# Engineering a nanobody against a Fibrobacter protein phosphatase

The target is a protein phosphatase from Fibrobacter sp., possibly a single domain of it.

Target sequence: MTLKNFSWVLPGKLAGSDIPGRYSSEPDDVRSDLQKMQSEGIAYLVSLEKPEGPIEEICTELGIEWNYFPIQDFKVPENGEKFLALIKQIITAFESGKPVCIHCYAGIGRTGLVLSCVFGYYFSLKASSAIAAVRRNRAALDTPEQECFVKDFLSSYEY

Starting nanobody, numbered sequentially like the target: QVQLQESGGGLVQAGGSLRLSCAASGSISGASALGWYRQAPGKLRELVAAILSDGLTLYADSVKGRFTISRDNAKNTVYLQMNSLKAEDTAVYYCNALFYRGGRRYKYWGQGTQVTVSS

The two are predicted to dock like this:
Amino acid sequence: MTLKNFSWVLPGKLAGSDIPGRYSSEPDDVRSDLQKMQSEGIAYLVSLEKPEGPIEEICTELGIEWNYFPIQDFKVPENGEKFLALIKQIITAFESGKPVCIHCYAGIGRTGLVLSCVFGYYFSLKASSAIAAVRRNRAALDTPEQECFVKDFLSSYEY
Amino acid sequence: QVQLQESGGGLVQAGGSLRLSCAASGSISGASALGWYRQAPGKLRELVAAILSDGLTLYADSVKGRFTISRDNAKNTVYLQMNSLKAEDTAVYYCNALFYRGGRRYKYWGQGTQVTVSS
Repeated sequence: MTLKNFSWVLPGKLAGSDIPGRYSSEPDDVRSDLQKMQSEGIAYLVSLEKPEGPIEEICTELGIEWNYFPIQDFKVPENGEKFLALIKQIITAFESGKPVCIHCYAGIGRTGLVLSCVFGYYFSLKASSAIAAVRRNRAALDTPEQECFVKDFLSSYEY
Repeated sequence: QVQLQESGGGLVQAGGSLRLSCAASGSISGASALGWYRQAPGKLRELVAAILSDGLTLYADSVKGRFTISRDNAKNTVYLQMNSLKAEDTAVYYCNALFYRGGRRYKYWGQGTQVTVSS
């Protein structure tokens, strides 16, 4: 079984996907999904929603560092300082040779929010440019509130 | 530390073309982004075009299809080809280089070159 919605936004550095085990939560199927990420070179996984099964144990076995940063479905991050720290952790990871994958459930709304913020922060872009760049490679963002969050976040760090 | 110097500005008739160059004192191959910004009198500085480390190019809507950004890493130079110039393109044009190192963003700016488009 392979991930259905995996793609690079920044080749070799930053990717998005749907949740590992989306179509089967059996441990071997979750492992197979994570092995697909490993085969793409992913060494750092950010889960915005916790996958079922022994995700942390499997990631450890595969040499993937696992970071759990919960964002409620259809919502936005609640703590701006913790969210900025996450963005910086993601950039530090892929700049140190650990390609990063971000996922939520479908890999669109919350994943698109985080990907847009990472891309815009890293390249010092306005939200419209960052969102457009992410959307060249994958569907991103589910709600106007998520789009507004990206705009507000990047406006705070444009300088 | 990188120093940037723009050249190629000047006075040009509407409908004409100019090519701006930005020479860098150090390597630009490691830049996260290279860009051209412009500032007209009484207006905020705005992004005109950028080329990202992954090769993606971005353009302001007002210049899309008329301007082309490019880079030559061997010459440490960034270019902006400006075609079909309009009076509203009149501005000081600034070159910009962005690096991400050690968890910090470093932005370097040139001193600017004036572009004046007359009718």

All structures and binding effects described here came from computation, not from experiment.

## The CDR loops and the target's aromatic patch

The first mutant changed Asp54 to Leu and Leu58 to Met in CDR2, where the original residues lay against the target's Leu10 and Leu125, respectively. Predicted affinity decreased, so the starting design remained the parent. The nanobody shifted, bringing Leu54 to target Lys13 and Met58 to target Leu10 and Phe119. These contacts apparently did not repay those lost elsewhere, including Leu52's with target Phe119.

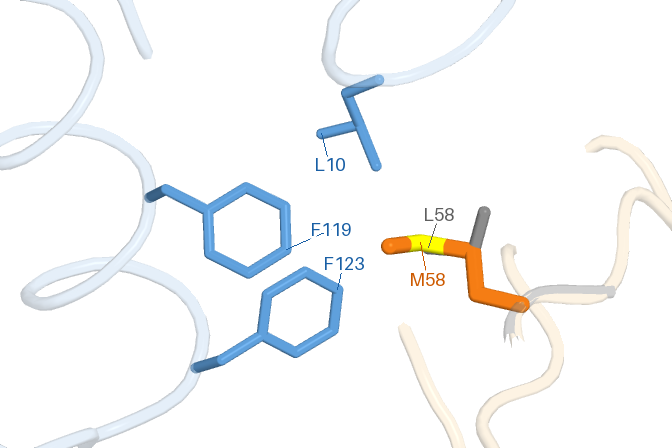
Leu58 to Met near target Leu10, Phe119 and Phe123, with the old binder laid onto the new pose (old side chain gray, new orange, target residues blue). Throughout, dashed lines are the polar contacts of just the one model drawn; a bond that most other predictions lack is treated as absent in the text.

Ser32 to Asn in CDR1 was paired with Tyr100 to Val in CDR3. Both original residues touched the target's Tyr122, and Tyr100 also reached its Ile91. The mutant underperformed in silico. Asn32 hydrogen-bonded to target Tyr122, but the short valine no longer reached Ile91, probably giving up useful hydrophobic burial.

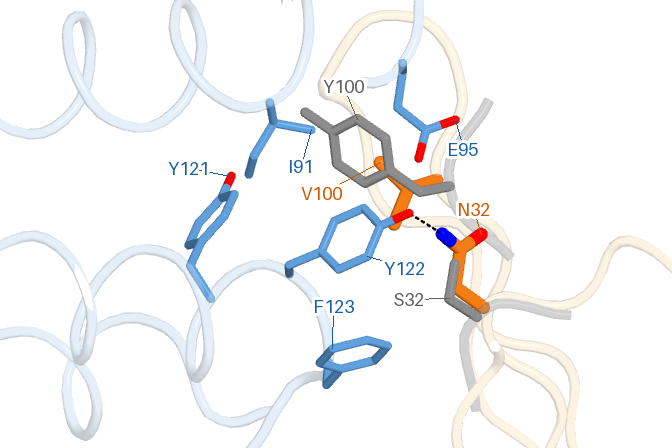
Tyr100 to Val and Ser32 to Asn, with target Ile91, Glu95 and Tyr122.

Next came Ser53 to Thr in CDR2 and Leu98 to Ile in CDR3. The serine grazed the target's Phe123, while the leucine rested on it. Predicted binding was reduced. Thr53 met target Lys13 and Tyr122, and Ile98 added target Ser124, but the nanobody's Asp54, Leu56 and Leu58 lost contacts. The β-branched replacements may have unsettled CDR2's fit.

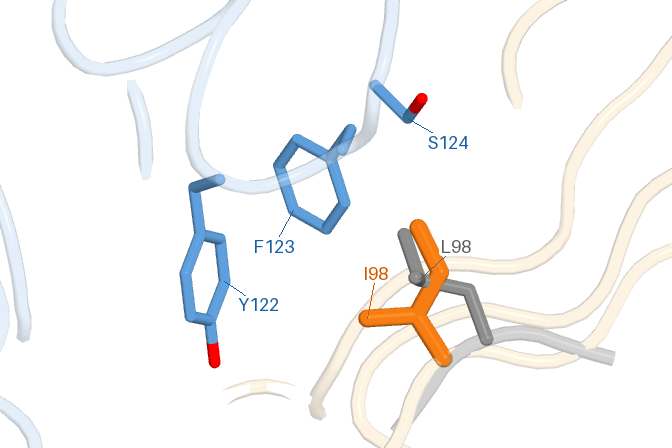
Leu98 to Ile beside target Tyr122, Phe123 and Ser124.

Another mutant combined Leu52 to Ile with Asp54 to Tyr. In CDR2, Leu52 sat against target Phe119 and Phe123, and Asp54 against target Leu10. The result was a large predicted loss. The complex could not be modelled reliably, so contacts offered no explanation.

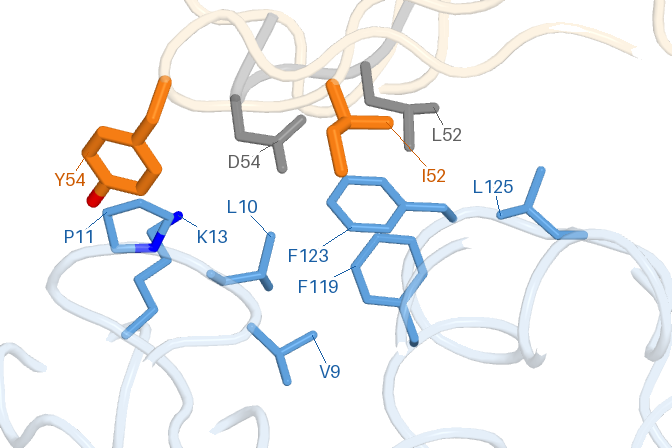
Asp54 to Tyr and Leu52 to Ile, with target Leu10, Lys13, Phe119 and Phe123.

## CDR3 and the target's helices and tail

Ser53 to Lys was tried with Lys107 to Gln. Ser53 only brushed the target's Phe123, whereas Lys107, in CDR3, hydrogen-bonded to target Ser124 and the Glu158 backbone and lay against Tyr159. Predicted affinity increased, and this mutant became the parent. Gln107 kept the Ser124 and Tyr159 contacts, while Lys53 found no lasting partner. The gain may have come from a shift in pose, which gave the nanobody's Ser32 and Tyr37 hydrogen bonds to target Glu95 and the Phe123 backbone, respectively.

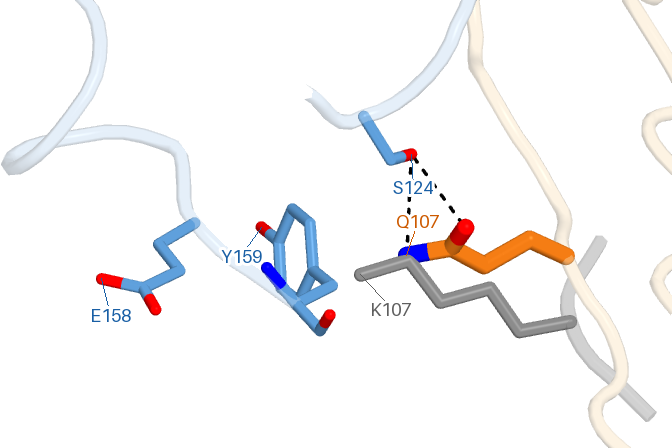
Lys107 to Gln beside target Ser124, Glu158 and Tyr159.

Ser32 to Asp and Tyr100 to Glu followed. Ser32 was hydrogen-bonded to the target's Glu95; Tyr100 touched target Ile91, Glu95 and Tyr122 and bonded to the backbone of Tyr121 and Tyr122. The pair was predicted to be severely damaging, and no dependable pose emerged. Carboxylates placed near Glu95 would plausibly be repelled, and glutamate is a poor substitute for an aromatic ring.

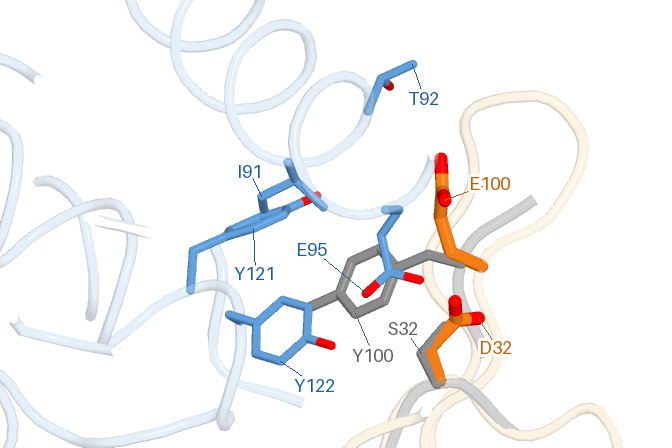
Tyr100 to Glu and Ser32 to Asp near target Ile91, Glu95 and Tyr122, with the mutant laid onto the parent's pose.

Within CDR3, Leu98 to Phe altered a contact with target Phe123, and Gln107 to Ile altered contacts with target Ser124 and Tyr159. Together they gave a predicted loss. Phe98 settled on the target's Tyr122, while Tyr100 lost its packing there, suggesting that the rings competed for space. Ile107, whose side chain cannot hydrogen-bond, only skimmed Ser124.

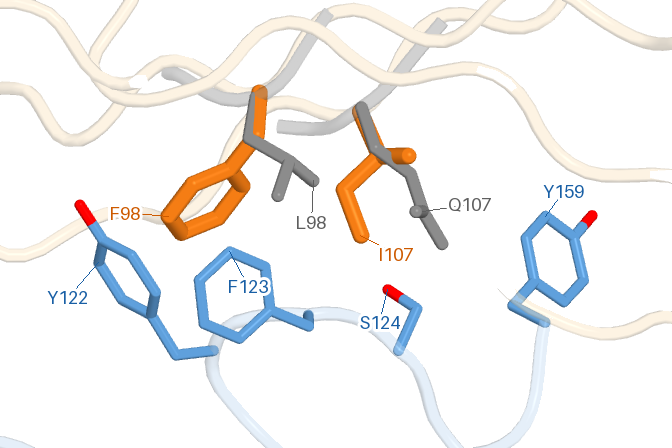
Gln107 to Ile and Leu98 to Phe, with target Tyr122, Phe123, Ser124 and Tyr159.

Ala50 to Phe in CDR2 accompanied Tyr100 to Leu. The alanine was just within reach of target Phe123, and the tyrosine spanned target Ile91, Glu95 and Tyr122. Predicted binding was sharply reduced, with no credible docked structure. Crowding at position 50, loss of the tyrosine ring, or both could have been responsible.

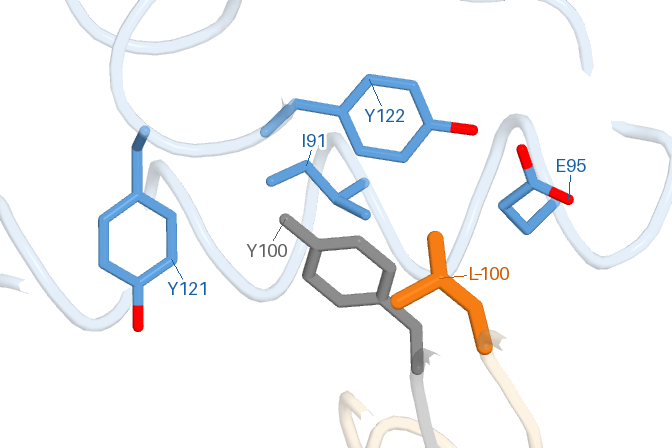
Tyr100 to Leu near target Ile91, Glu95, Tyr121 and Tyr122.

Ser32 to Thr and Leu98 to Ala changed the partners of target Glu95 and Phe123, respectively. This mutant outperformed the parent in silico and replaced it. In a shifted pose, Thr32 lay against target Tyr122 and Phe123 and hydrogen-bonded to the Tyr122 backbone. Ala98 made only glancing contact, but Ala33 reached target Phe123, Leu52 regained target Phe119, and Tyr100 packed against target Tyr121. Removing bulk may have let the loops settle around the aromatic patch, although neither mutation was tested alone.

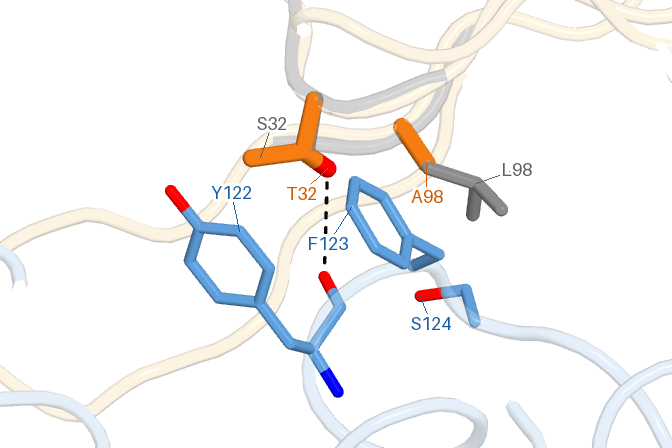
Ser32 to Thr and Leu98 to Ala with target Tyr122, Phe123 and Ser124, the old binder laid onto the new pose.

## CDR2 and its neighboring contacts

Asp54 to Trp was combined with Thr57 to Tyr. Asp54 now merely grazed the target's Leu10 and Pro11, and Thr57 its Arg136. The combination was predicted to be advantageous and was carried forward. Trp54 bridged target Lys13, Phe94 and Tyr122, and Leu56 came to rest on target Leu10. Since Tyr57 made no persistent contact, the likelier source of the gain was the broad indole ring, which suits both aromatic neighbors and a lysine's hydrocarbon stem.

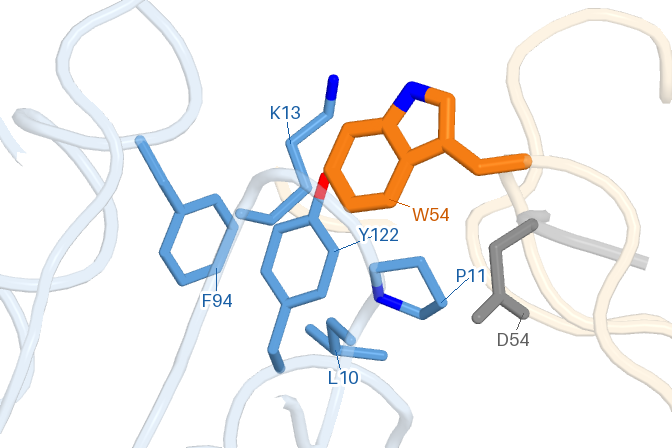
Asp54 to Trp among target Leu10, Lys13, Phe94 and Tyr122.

The next mutant carried Leu52 to Met and, in CDR3, Arg105 to Leu. Leu52 touched target Phe119 and Phe123, while Arg105 lay along target Tyr121 and Tyr157 and hydrogen-bonded to the latter's backbone. Predicted affinity decreased steeply. Met52 preserved both phenylalanine contacts, but Leu105 offered only a backbone hydrogen bond to target Tyr159. This suggested that arginine's reach and polar tip were missed.

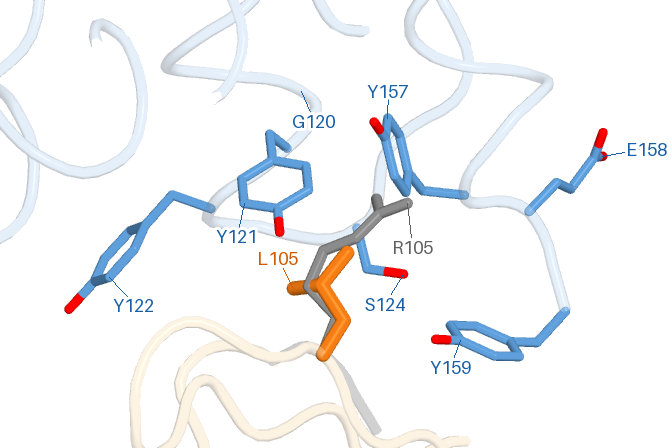
Arg105 to Leu near target Tyr121, Tyr157 and Tyr159.

Leu52 to Phe, at the same pair of target phenylalanines, was tested with Tyr59 to Phe, at a fringe contact with target Arg136. The mutant was predicted to bind less well. Phe52 kept both partners and added target Leu125, but Leu58 lost its hold on that residue, and Phe59 had no stable contact. The larger ring may simply have displaced a neighbor.

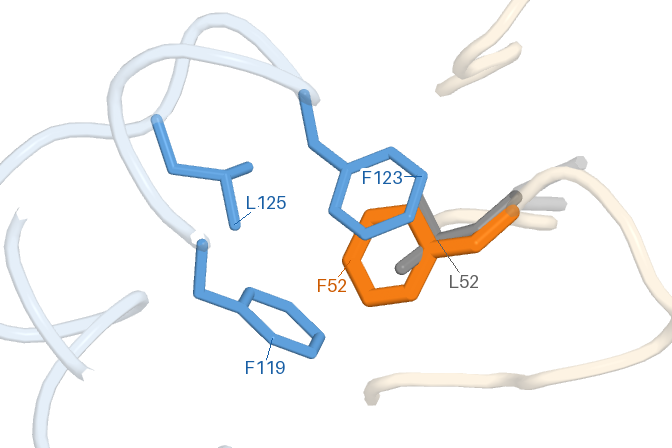
Leu52 to Phe against target Phe119, Phe123 and Leu125.

Trp54 to Leu was paired with Gln107 to His. The tryptophan covered target Lys13, Phe94 and Tyr122, and the glutamine touched target Ser124. A large predicted loss resulted. His107 hydrogen-bonded to Ser124 and reached target Tyr159, but Leu54 touched only target Leu10 and Lys13. Losing the aromatic partners probably outweighed the additions.

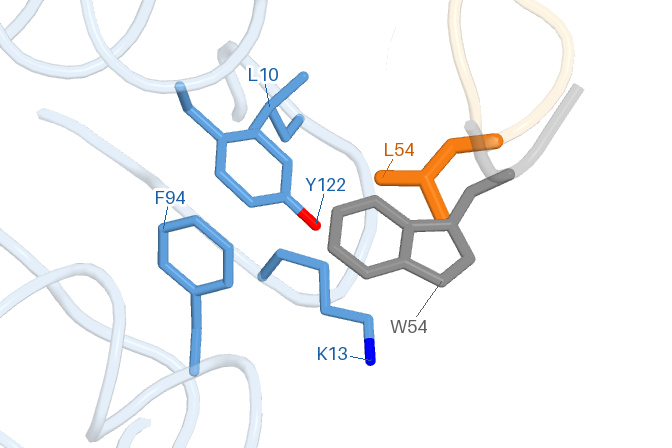
Trp54 to Leu with target Leu10, Lys13, Phe94 and Tyr122.

## Around the target's Tyr122

Tyr57 to Asp and Ala98 to Tyr came next. Tyr57 had no regular partner, and Ala98 lightly touched target Phe123 and Ser124. The pair was predicted to be damaging. Asp57 only brushed target Arg136, while Tyr98 packed against target Tyr122, Phe123 and Ser124 and bonded to the nearby backbone. However, the nanobody's Thr32, Arg45 and Gly103 lost hydrogen bonds, so bulk at 98 may have pushed other contacts apart.

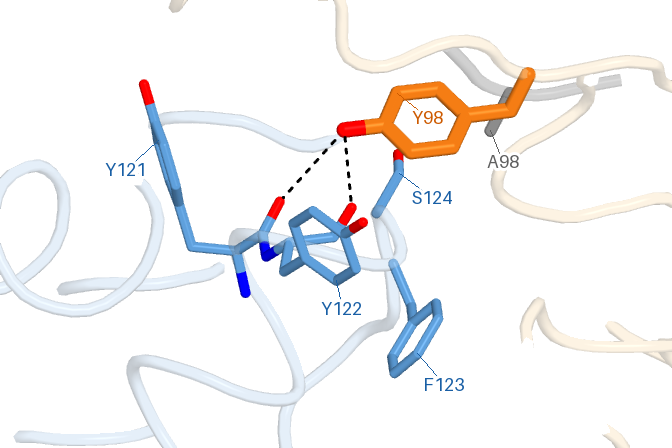
Ala98 to Tyr against target Tyr121, Tyr122, Phe123 and Ser124.

Leu52 to Lys was joined with Tyr100 to Phe. The leucine contacted target Phe119 and Phe123, and the tyrosine target Ile91, Tyr121 and Tyr122. This mutant underperformed badly in silico and yielded no trustworthy pose. Burying a charge against phenylalanines was a likely cause, though the missing tyrosine hydroxyl could also have mattered.

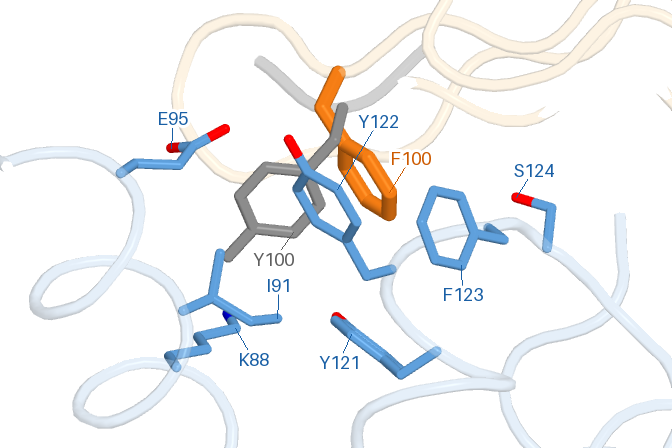
Tyr100 to Phe near target Ile91, Tyr121 and Tyr122, with the mutant laid onto the parent's pose.

In CDR1, Ala33 to Val enlarged a residue at the edge of target Phe123, while Trp54 to His changed the partner of target Lys13, Phe94 and Tyr122. Predicted binding was greatly reduced. The pose moved, with Val33 meeting target Tyr122 and Phe123 and Thr32 losing its hydrogen bond to the target backbone. His54 scarcely reached Lys13, suggesting that its smaller, more polar ring could not replace the indole.

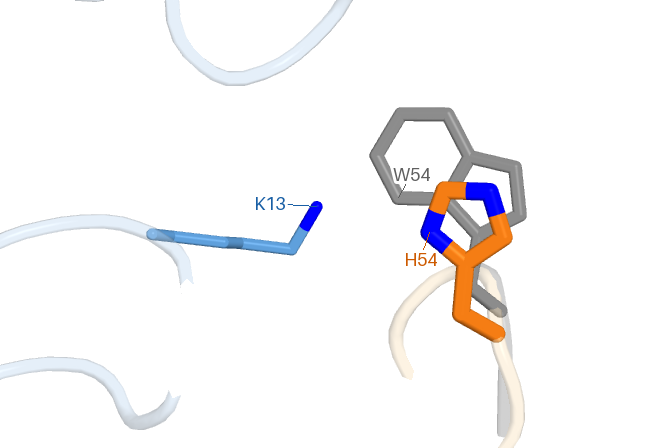
Trp54 to His near target Lys13, with the old binder laid onto the new pose.

Leu56 to Ser in CDR2 was combined with Tyr100 to Leu. Leu56 rested on target Leu10, and Tyr100 on target Ile91, Tyr121 and Tyr122. Predicted affinity decreased, and the parent was retained. Ser56 nearly lost touch with Leu10, Leu100 no longer reached Tyr121, and Gly103 lost its backbone hydrogen bond to target Lys88. Both smaller side chains probably buried less surface.

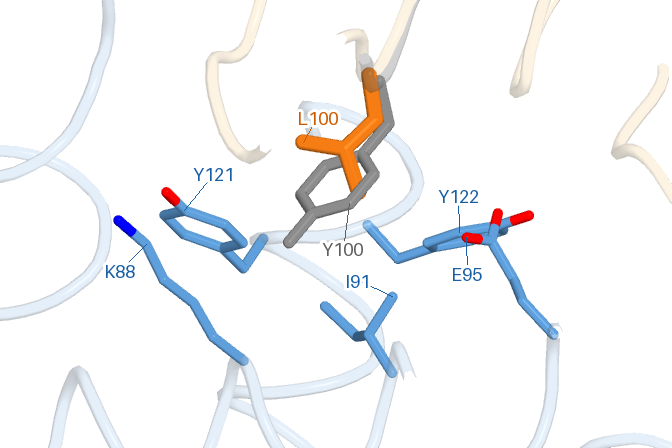
Tyr100 to Leu with target Lys88, Ile91, Tyr121 and Tyr122.

## What the target wants from a binder

The best design carried Ser32 to Thr, Ser53 to Lys, Asp54 to Trp, Thr57 to Tyr, Leu98 to Ala and Lys107 to Gln. It had a confidently modelled interface and far outperformed the starting nanobody in silico.

Final sequence: QVQLQESGGGLVQAGGSLRLSCAASGSISGATALGWYRQAPGKLRELVAAILKWGLYLYADSVKGRFTISRDNAKNTVYLQMNSLKAEDTAVYYCNAAFYRGGRRYQYWGQGTQVTVSS

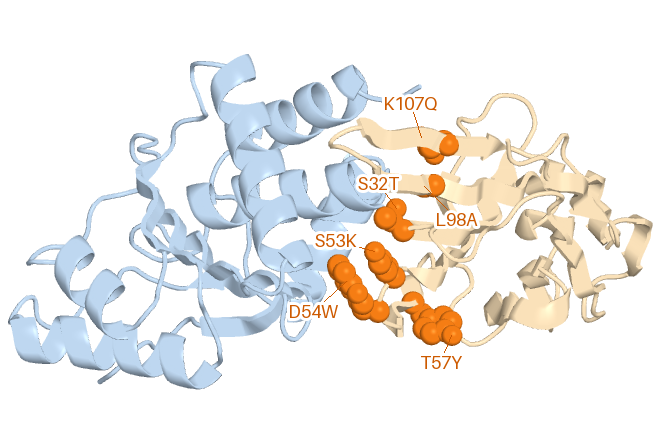
The final complex, with the target pale blue, the binder pale orange and side chains that differ from the start as orange spheres.

The predictions favored close coverage of the target's aromatic patch, though mutations always came in pairs, so individual preferences remained inferences. On the nanobody, large aromatics suited two positions: Trp54 against target Lys13, Phe94 and Tyr122, and Tyr100 against target Ile91, Tyr121 and Tyr122. Leucines at 52, 56 and 58 supplied moderate hydrophobic bulk for the target's Phe119 and Phe123, its Leu10, and its Leu125, respectively.

Beside target Phe123, the models preferred small side chains, with Thr32 packing and hydrogen-bonding and Ala98 leaving room. At the rim, they favored the long, polar Arg105 along target Tyr121 and Tyr157, and Gln107 beside target Ser124.

The predictions argued against acidic residues near target Glu95, charge at nanobody position 52, bulk at 98, and smaller side chains at 54, 100 or 105. A new contact was often not enough when it came at the expense of its neighbors.